# A helical minibinder against the pdtaR regulator

The target was the putative transcriptional regulatory protein pdtaR from Fundidesulfovibrio, possibly a single domain of it: MSARVMIVEDEVIAAMATEKMLRKLGYEVCGNVTSGEEALALSEALCPDIVIMDIRLDGQLDGIDTSLKIKELCEAEVVFVSAYCDDKTRSRAQAANPRAFVSKPLDIYQLKSILGDSPVACH

We began with this 72-residue minibinder: SLEFRFENASDEELVFLLREYFRERGVELPDDLIRKIVREFRRRDNYSENLQYLETLIELLREEIEERRRRQ

On the target, a largely nonpolar helical patch ran through Val12, Ile13, Ala14, Met16, Ala17 and Met21, with Lys20 and Lys24 at one end. The neighboring loops carried Asp10, Glu11, Arg56 and Asp58, along with Ala83, Lys104, Pro105 and Leu106. The binder faced this site mainly with its third and fourth helices and the loop between them.

Every structure and outcome here was computed, and none was measured experimentally. Each variant was made from the current lead, the best design up to that point, and compared with it.

## The rim of the interface

We start with Q52E, whose predicted effect on binding was unfavorable. The binder's Gln52 had rested against the target's Pro105, and with glutamate the complex could not be modelled reliably. A charge may be harder to accommodate than a neutral amide beside that nonpolar ring.

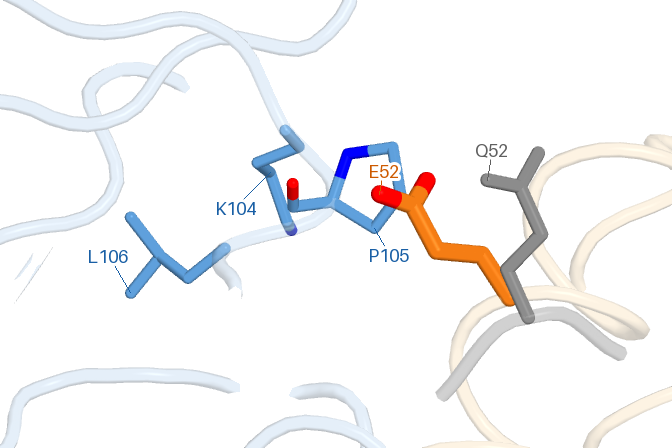
Q52E overlaid on the earlier pose near target Lys104, Pro105 and Leu106, with the old side chain gray, the new one orange and target residues blue. Dashes in these pictures mark polar contacts in a single prediction; the description keeps to bonds found in a majority of the models.

In the L33I variant, predicted recognition of the target was poorer than in the current lead. Leu33, on the binder's third helix, had touched the target's Met16, and isoleucine gave no dependable pose. The two residues are isomers, so shape was the likely issue.

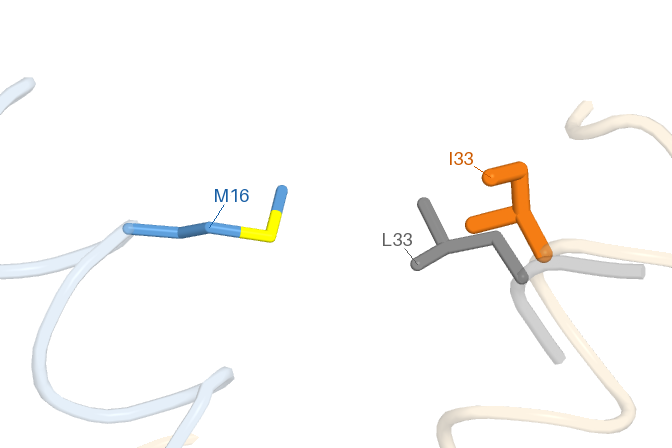
L33I overlaid on the earlier pose beside target Met16.

E63A weakened predicted binding. The binder's Glu63 had formed a salt bridge with the target's Lys24, which alanine cannot do. The variant's placement was uncertain, but losing that charge pair is a plausible cause. The starting design remained the lead.

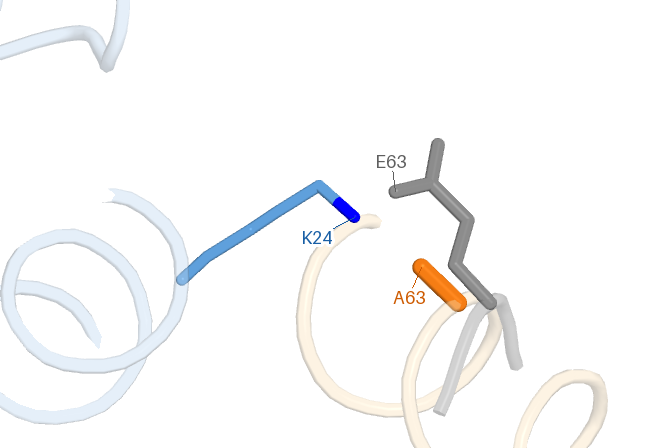
E63A overlaid on the earlier pose beside target Lys24.

## The face formed by Met16, Ala17 and Lys20

For L57Y, the computed verdict was beneficial. On the binder's fourth helix, tyrosine met the same target residues as leucine had: Met16, Ala17 and Lys20. Its broad ring probably covered them more fully. Elsewhere, the binder's Glu40 gained a backbone hydrogen bond to target Ile13, and its Arg43 paired with target Glu11, while its Arg44 let go of Asp10 and Glu11. This variant became the current lead.

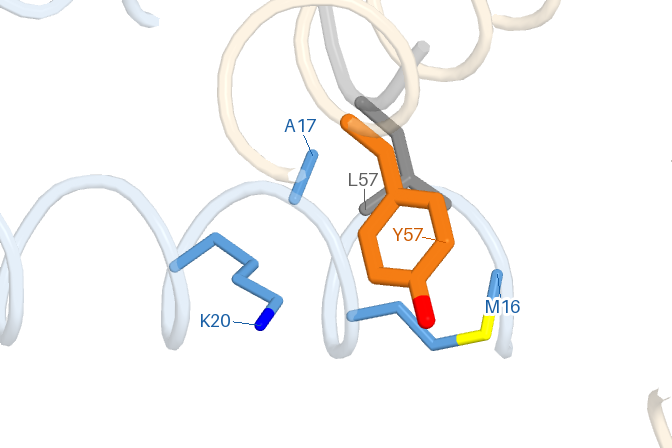
L57Y against target Met16, Ala17 and Lys20.

We then come to Y57I, and what followed for predicted binding was a large impairment. With the ring gone from that same face, no convincing pose emerged. Since leucine had been workable, size alone seems an incomplete explanation. Isoleucine branches close to the backbone, which may suit this helical position poorly. Tyr57 stayed.

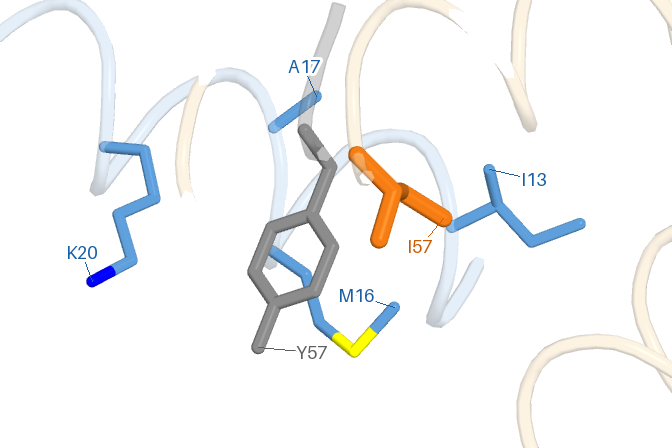
Y57I overlaid on the earlier pose near target Ile13, Met16, Ala17 and Lys20.

## Around Glu11 and Ile13

The modelled effect of N46W was unfavorable for binding. Asn46, in the binder's loop, had made a hydrogen bond to the target's Glu11, whereas tryptophan found no consistent partner. A small polar group apparently served better here than a bulky ring.

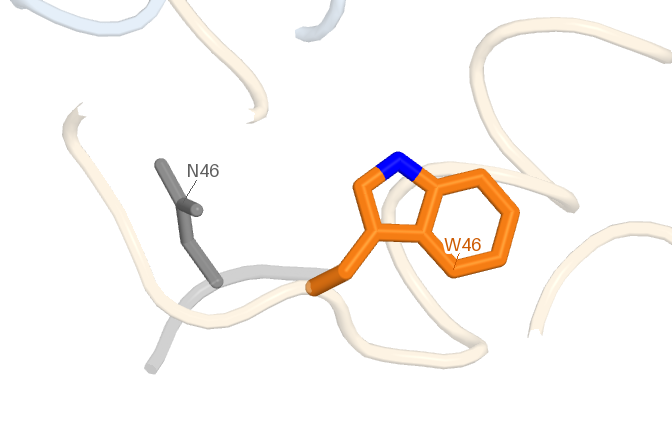
N46W with the old binder overlaid on the new pose, and no target residue near enough to draw.

With N50I, predicted recognition was about equal to that of the current lead. The binder's Asn50 had leaned on the target's Ile13, which isoleucine only grazed. Binder Leu54 and Tyr57 picked up contact with Ile13 as Ile37, Glu40 and Phe41 lost it, so the packing seems merely to have been redistributed.

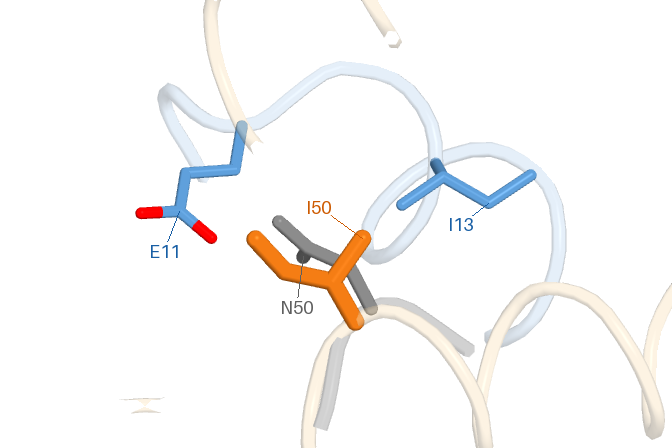
N50I near target Glu11 and Ile13.

N50R left predicted binding essentially unchanged. Arginine traded the Ile13 contact for a salt bridge with the target's Glu11, and the pose shifted. The binder's Arg43 and Arg44 gained acidic partners, but its Glu40 lost both packing and a hydrogen bond at Ile13. These changes may have cancelled, and Asn50 was retained.

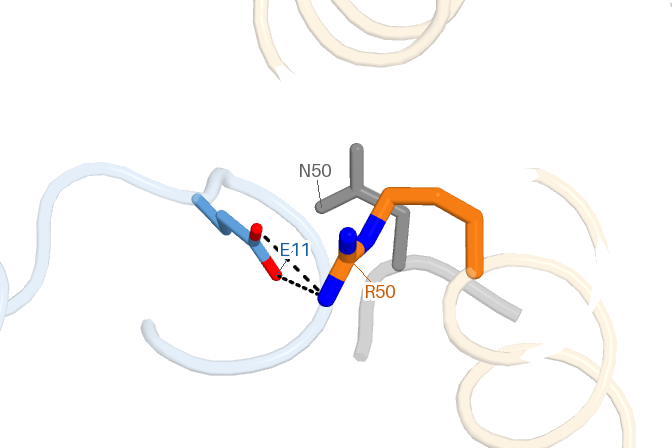
N50R beside target Glu11, with the old binder overlaid on the new pose.

The computed verdict on E40D was beneficial. Glu40, on the binder's third helix, had hydrogen-bonded to the backbone of target Val12 and Ile13, but its charge lay close to that of Glu11. The shorter aspartate kept the Val12 bond and still touched Glu11, without the close approach of like charges.

Meanwhile, the binder's Arg43 moved from Glu11 to Asp10 and Asp58, away from the target's positive Arg56, and its Arg44 regained Asp10. Better charge pairing probably outweighed the contacts lost at Ile13. The current lead was now L57Y/E40D.

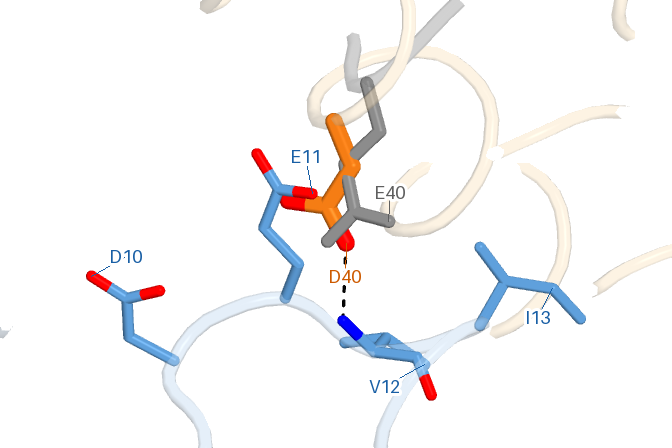
E40D near target Asp10, Glu11, Val12 and Ile13.

Changing the binder by N50T had no net effect on predicted binding. Threonine only brushed the target's Glu11 and Ile13. The binder's Glu49 gained a salt bridge with target Lys104, but like charges drew together nearby and Asn46 lost its hydrogen bond. Again, position 50 appeared tolerant.

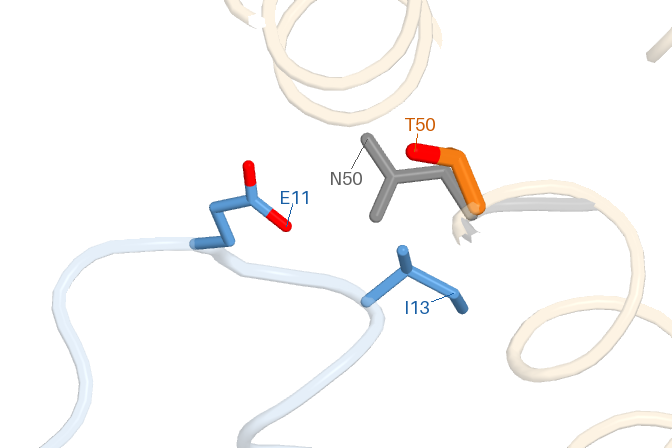
N50T near target Glu11 and Ile13.

## The loop from Lys104 to Leu106

Y53F was predicted to be unfavorable for binding. The binder's Tyr53 lay among the target's Ile13, Ala14, Ala17, Lys104, Pro105 and Leu106, and hydrogen-bonded to the Leu106 backbone. Phenylalanine preserved all of that packing and lost only the bond, which points strongly to the value of the hydroxyl.

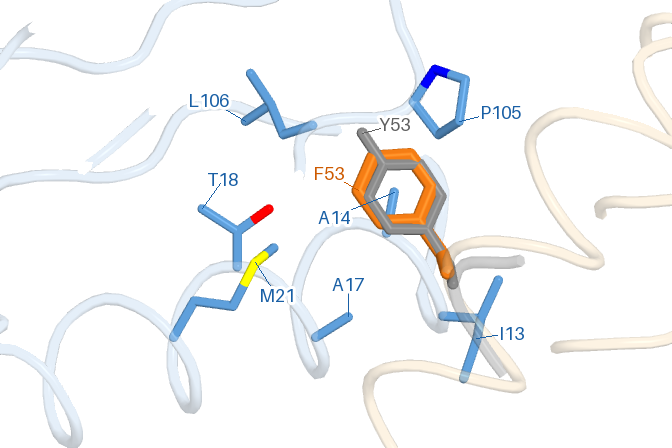
Y53F among target Ile13, Ala14, Ala17, Pro105 and Leu106.

In the E49I variant, modelled recognition roughly matched that of the current lead. Like the binder's Glu49, isoleucine lay against target Lys104 and Pro105, and it also reached Ala83. That gain may have been offset as binder Asn46 lost its bond to Glu11. The edit was not carried forward.

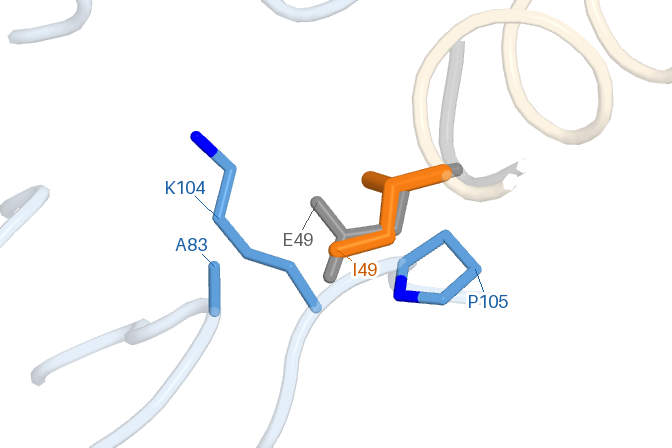
E49I against target Ala83, Lys104 and Pro105.

## The acidic cluster

R44L weakened predicted binding. From the binder's loop, Arg44 had formed salt bridges with the target's Asp10, Glu11 and Asp58, despite lying against the like-charged Arg56. Leucine held no lasting contact, presumably because it had nothing to offer these carboxylates.

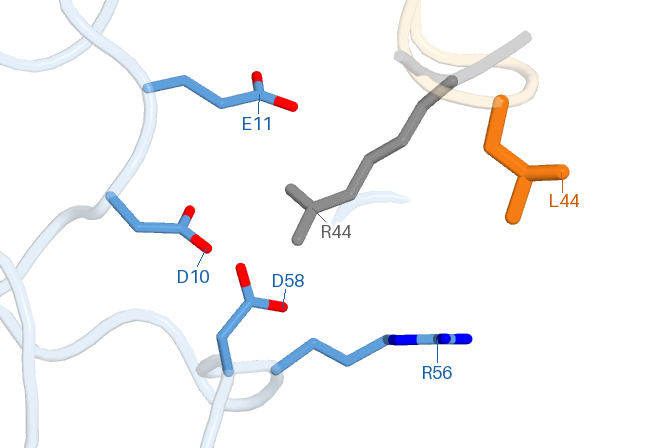
R44L near target Asp10, Glu11, Arg56 and Asp58.

For R43K, the computed verdict was inconsequential. At the end of the binder's third helix, lysine reproduced arginine's salt bridges to target Asp10 and Asp58. Either positive side chain seemed adequate, and the lead kept Arg43.

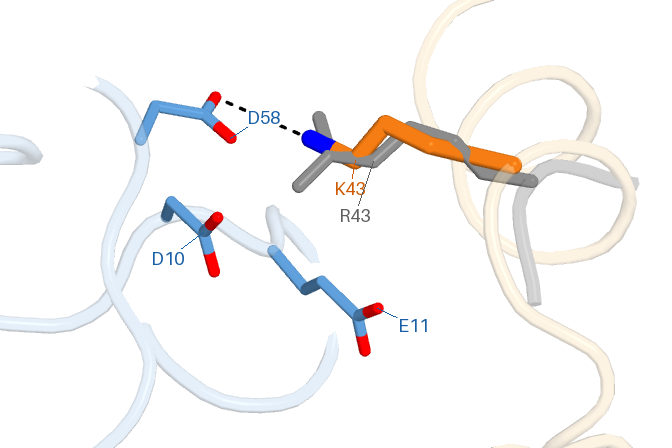
R43K near target Asp10, Glu11 and Asp58.

## Ile13 and its surroundings

Next came L54R, and the consequence for predicted binding was severe impairment. The binder's Leu54 had sat against the target's Ile13, and with arginine no trustworthy complex was found. A charge in this nonpolar spot would probably be costly to bury, and might also disturb the binder's own helix packing.

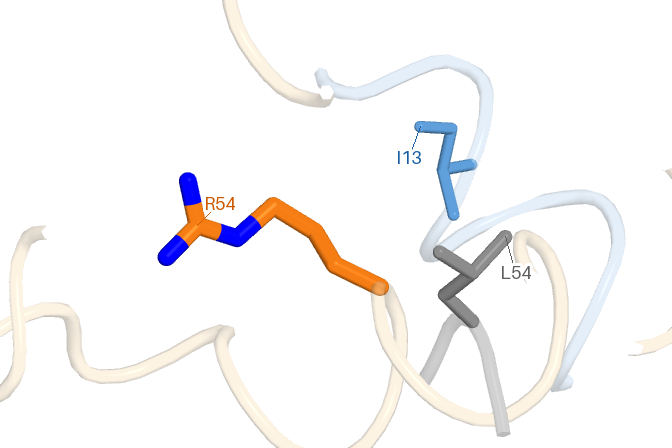
L54R overlaid on the earlier pose beside target Ile13.

The predicted effect of I37Y was unfavorable. Tyrosine touched the target's Ile13, as the binder's Ile37 had. However, binder Asn50 and Tyr53 lost Ile13, and Tyr53 also lost Ala17. Although binder Leu33 gained contacts, the larger ring seems to have crowded out useful neighbors.

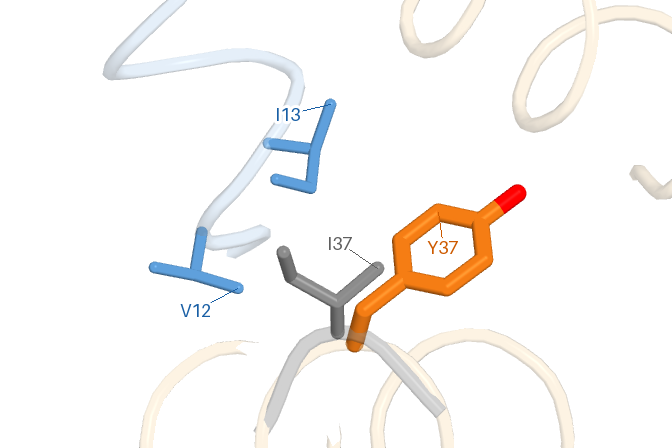
I37Y near target Val12 and Ile13.

## The charged flanks

With R44Q, predicted recognition was poorer than in the current lead. Glutamine only skimmed the target's Glu11, and arginine's salt bridges to the acidic cluster were gone. Taken with the leucine result, this suggested that the position needed positive charge, and that polarity alone was insufficient.

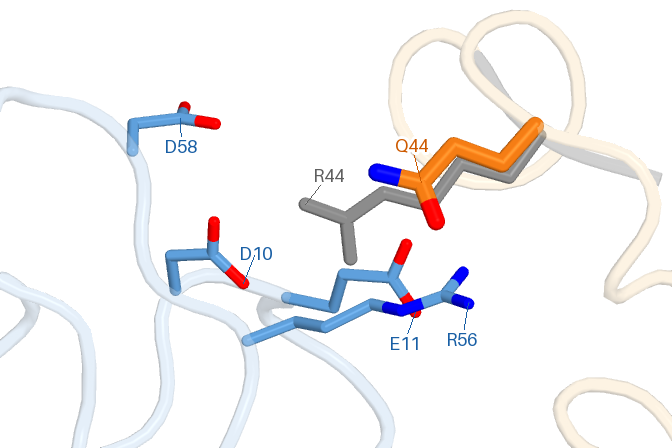
R44Q near target Asp10, Glu11, Arg56 and Asp58.

L61E strengthened predicted binding. Leu61, on the binder's fourth helix, had scarcely reached the target's Lys20. Glutamate lay along that lysine and formed a salt bridge with it, while binder Leu29 gained contact with target Met16. An underused nonpolar side chain had become a complementary charge, which likely explains the gain. This variant became the current lead.

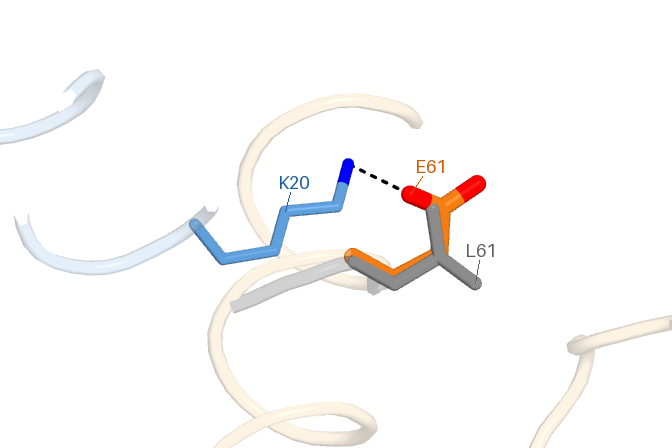
L61E beside target Lys20.

## What the target asked of a binder

The best design overall carried E40D/L57Y/L61E. It was predicted to bind far better than the starting design, with a confidently modelled interface.

Its sequence was: SLEFRFENASDEELVFLLREYFRERGVELPDDLIRKIVRDFRRRDNYSENLQYLETYIELEREEIEERRRRQ

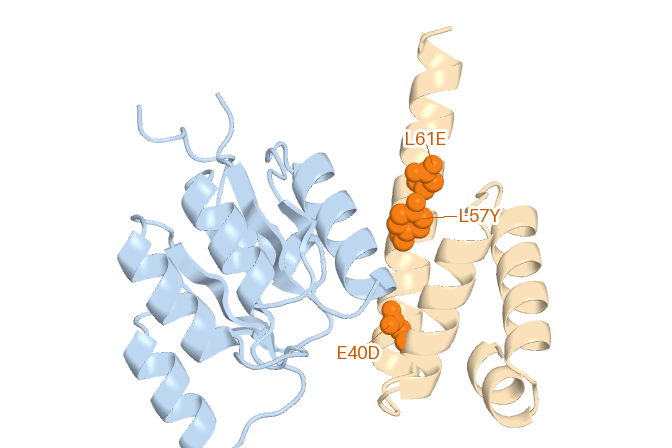
The final complex, with the target pale blue, the binder pale orange and the side chains that differ from the start as orange spheres.

At the center, the predictions favored two binder tyrosines: Tyr53, with its hydroxyl bonded to the target's Leu106 backbone, and Tyr57, spread over Met16, Ala17 and Lys20. Around them, they favored well-fitted aliphatic side chains, with binder Leu33 on Met16, and Ile37 and Leu54 on Ile13.

On the flanks, they favored complementary charge. Positive residues at binder positions 43 and 44 faced the acidic cluster, supported by a short Asp40 at the Val12 backbone and a polar Asn46 at Glu11. At the other end, binder Glu61 and Glu63 met the target's Lys20 and Lys24. Positions 49 and 50 tolerated the substitutions tried, without benefit.

The predictions argued against isoleucine at 33 or 57, a bulky ring at 37 or 46, an acid at 52 and arginine at 54. They also disfavored removing the hydroxyl of Tyr53 or the charges of Arg44 and Glu63.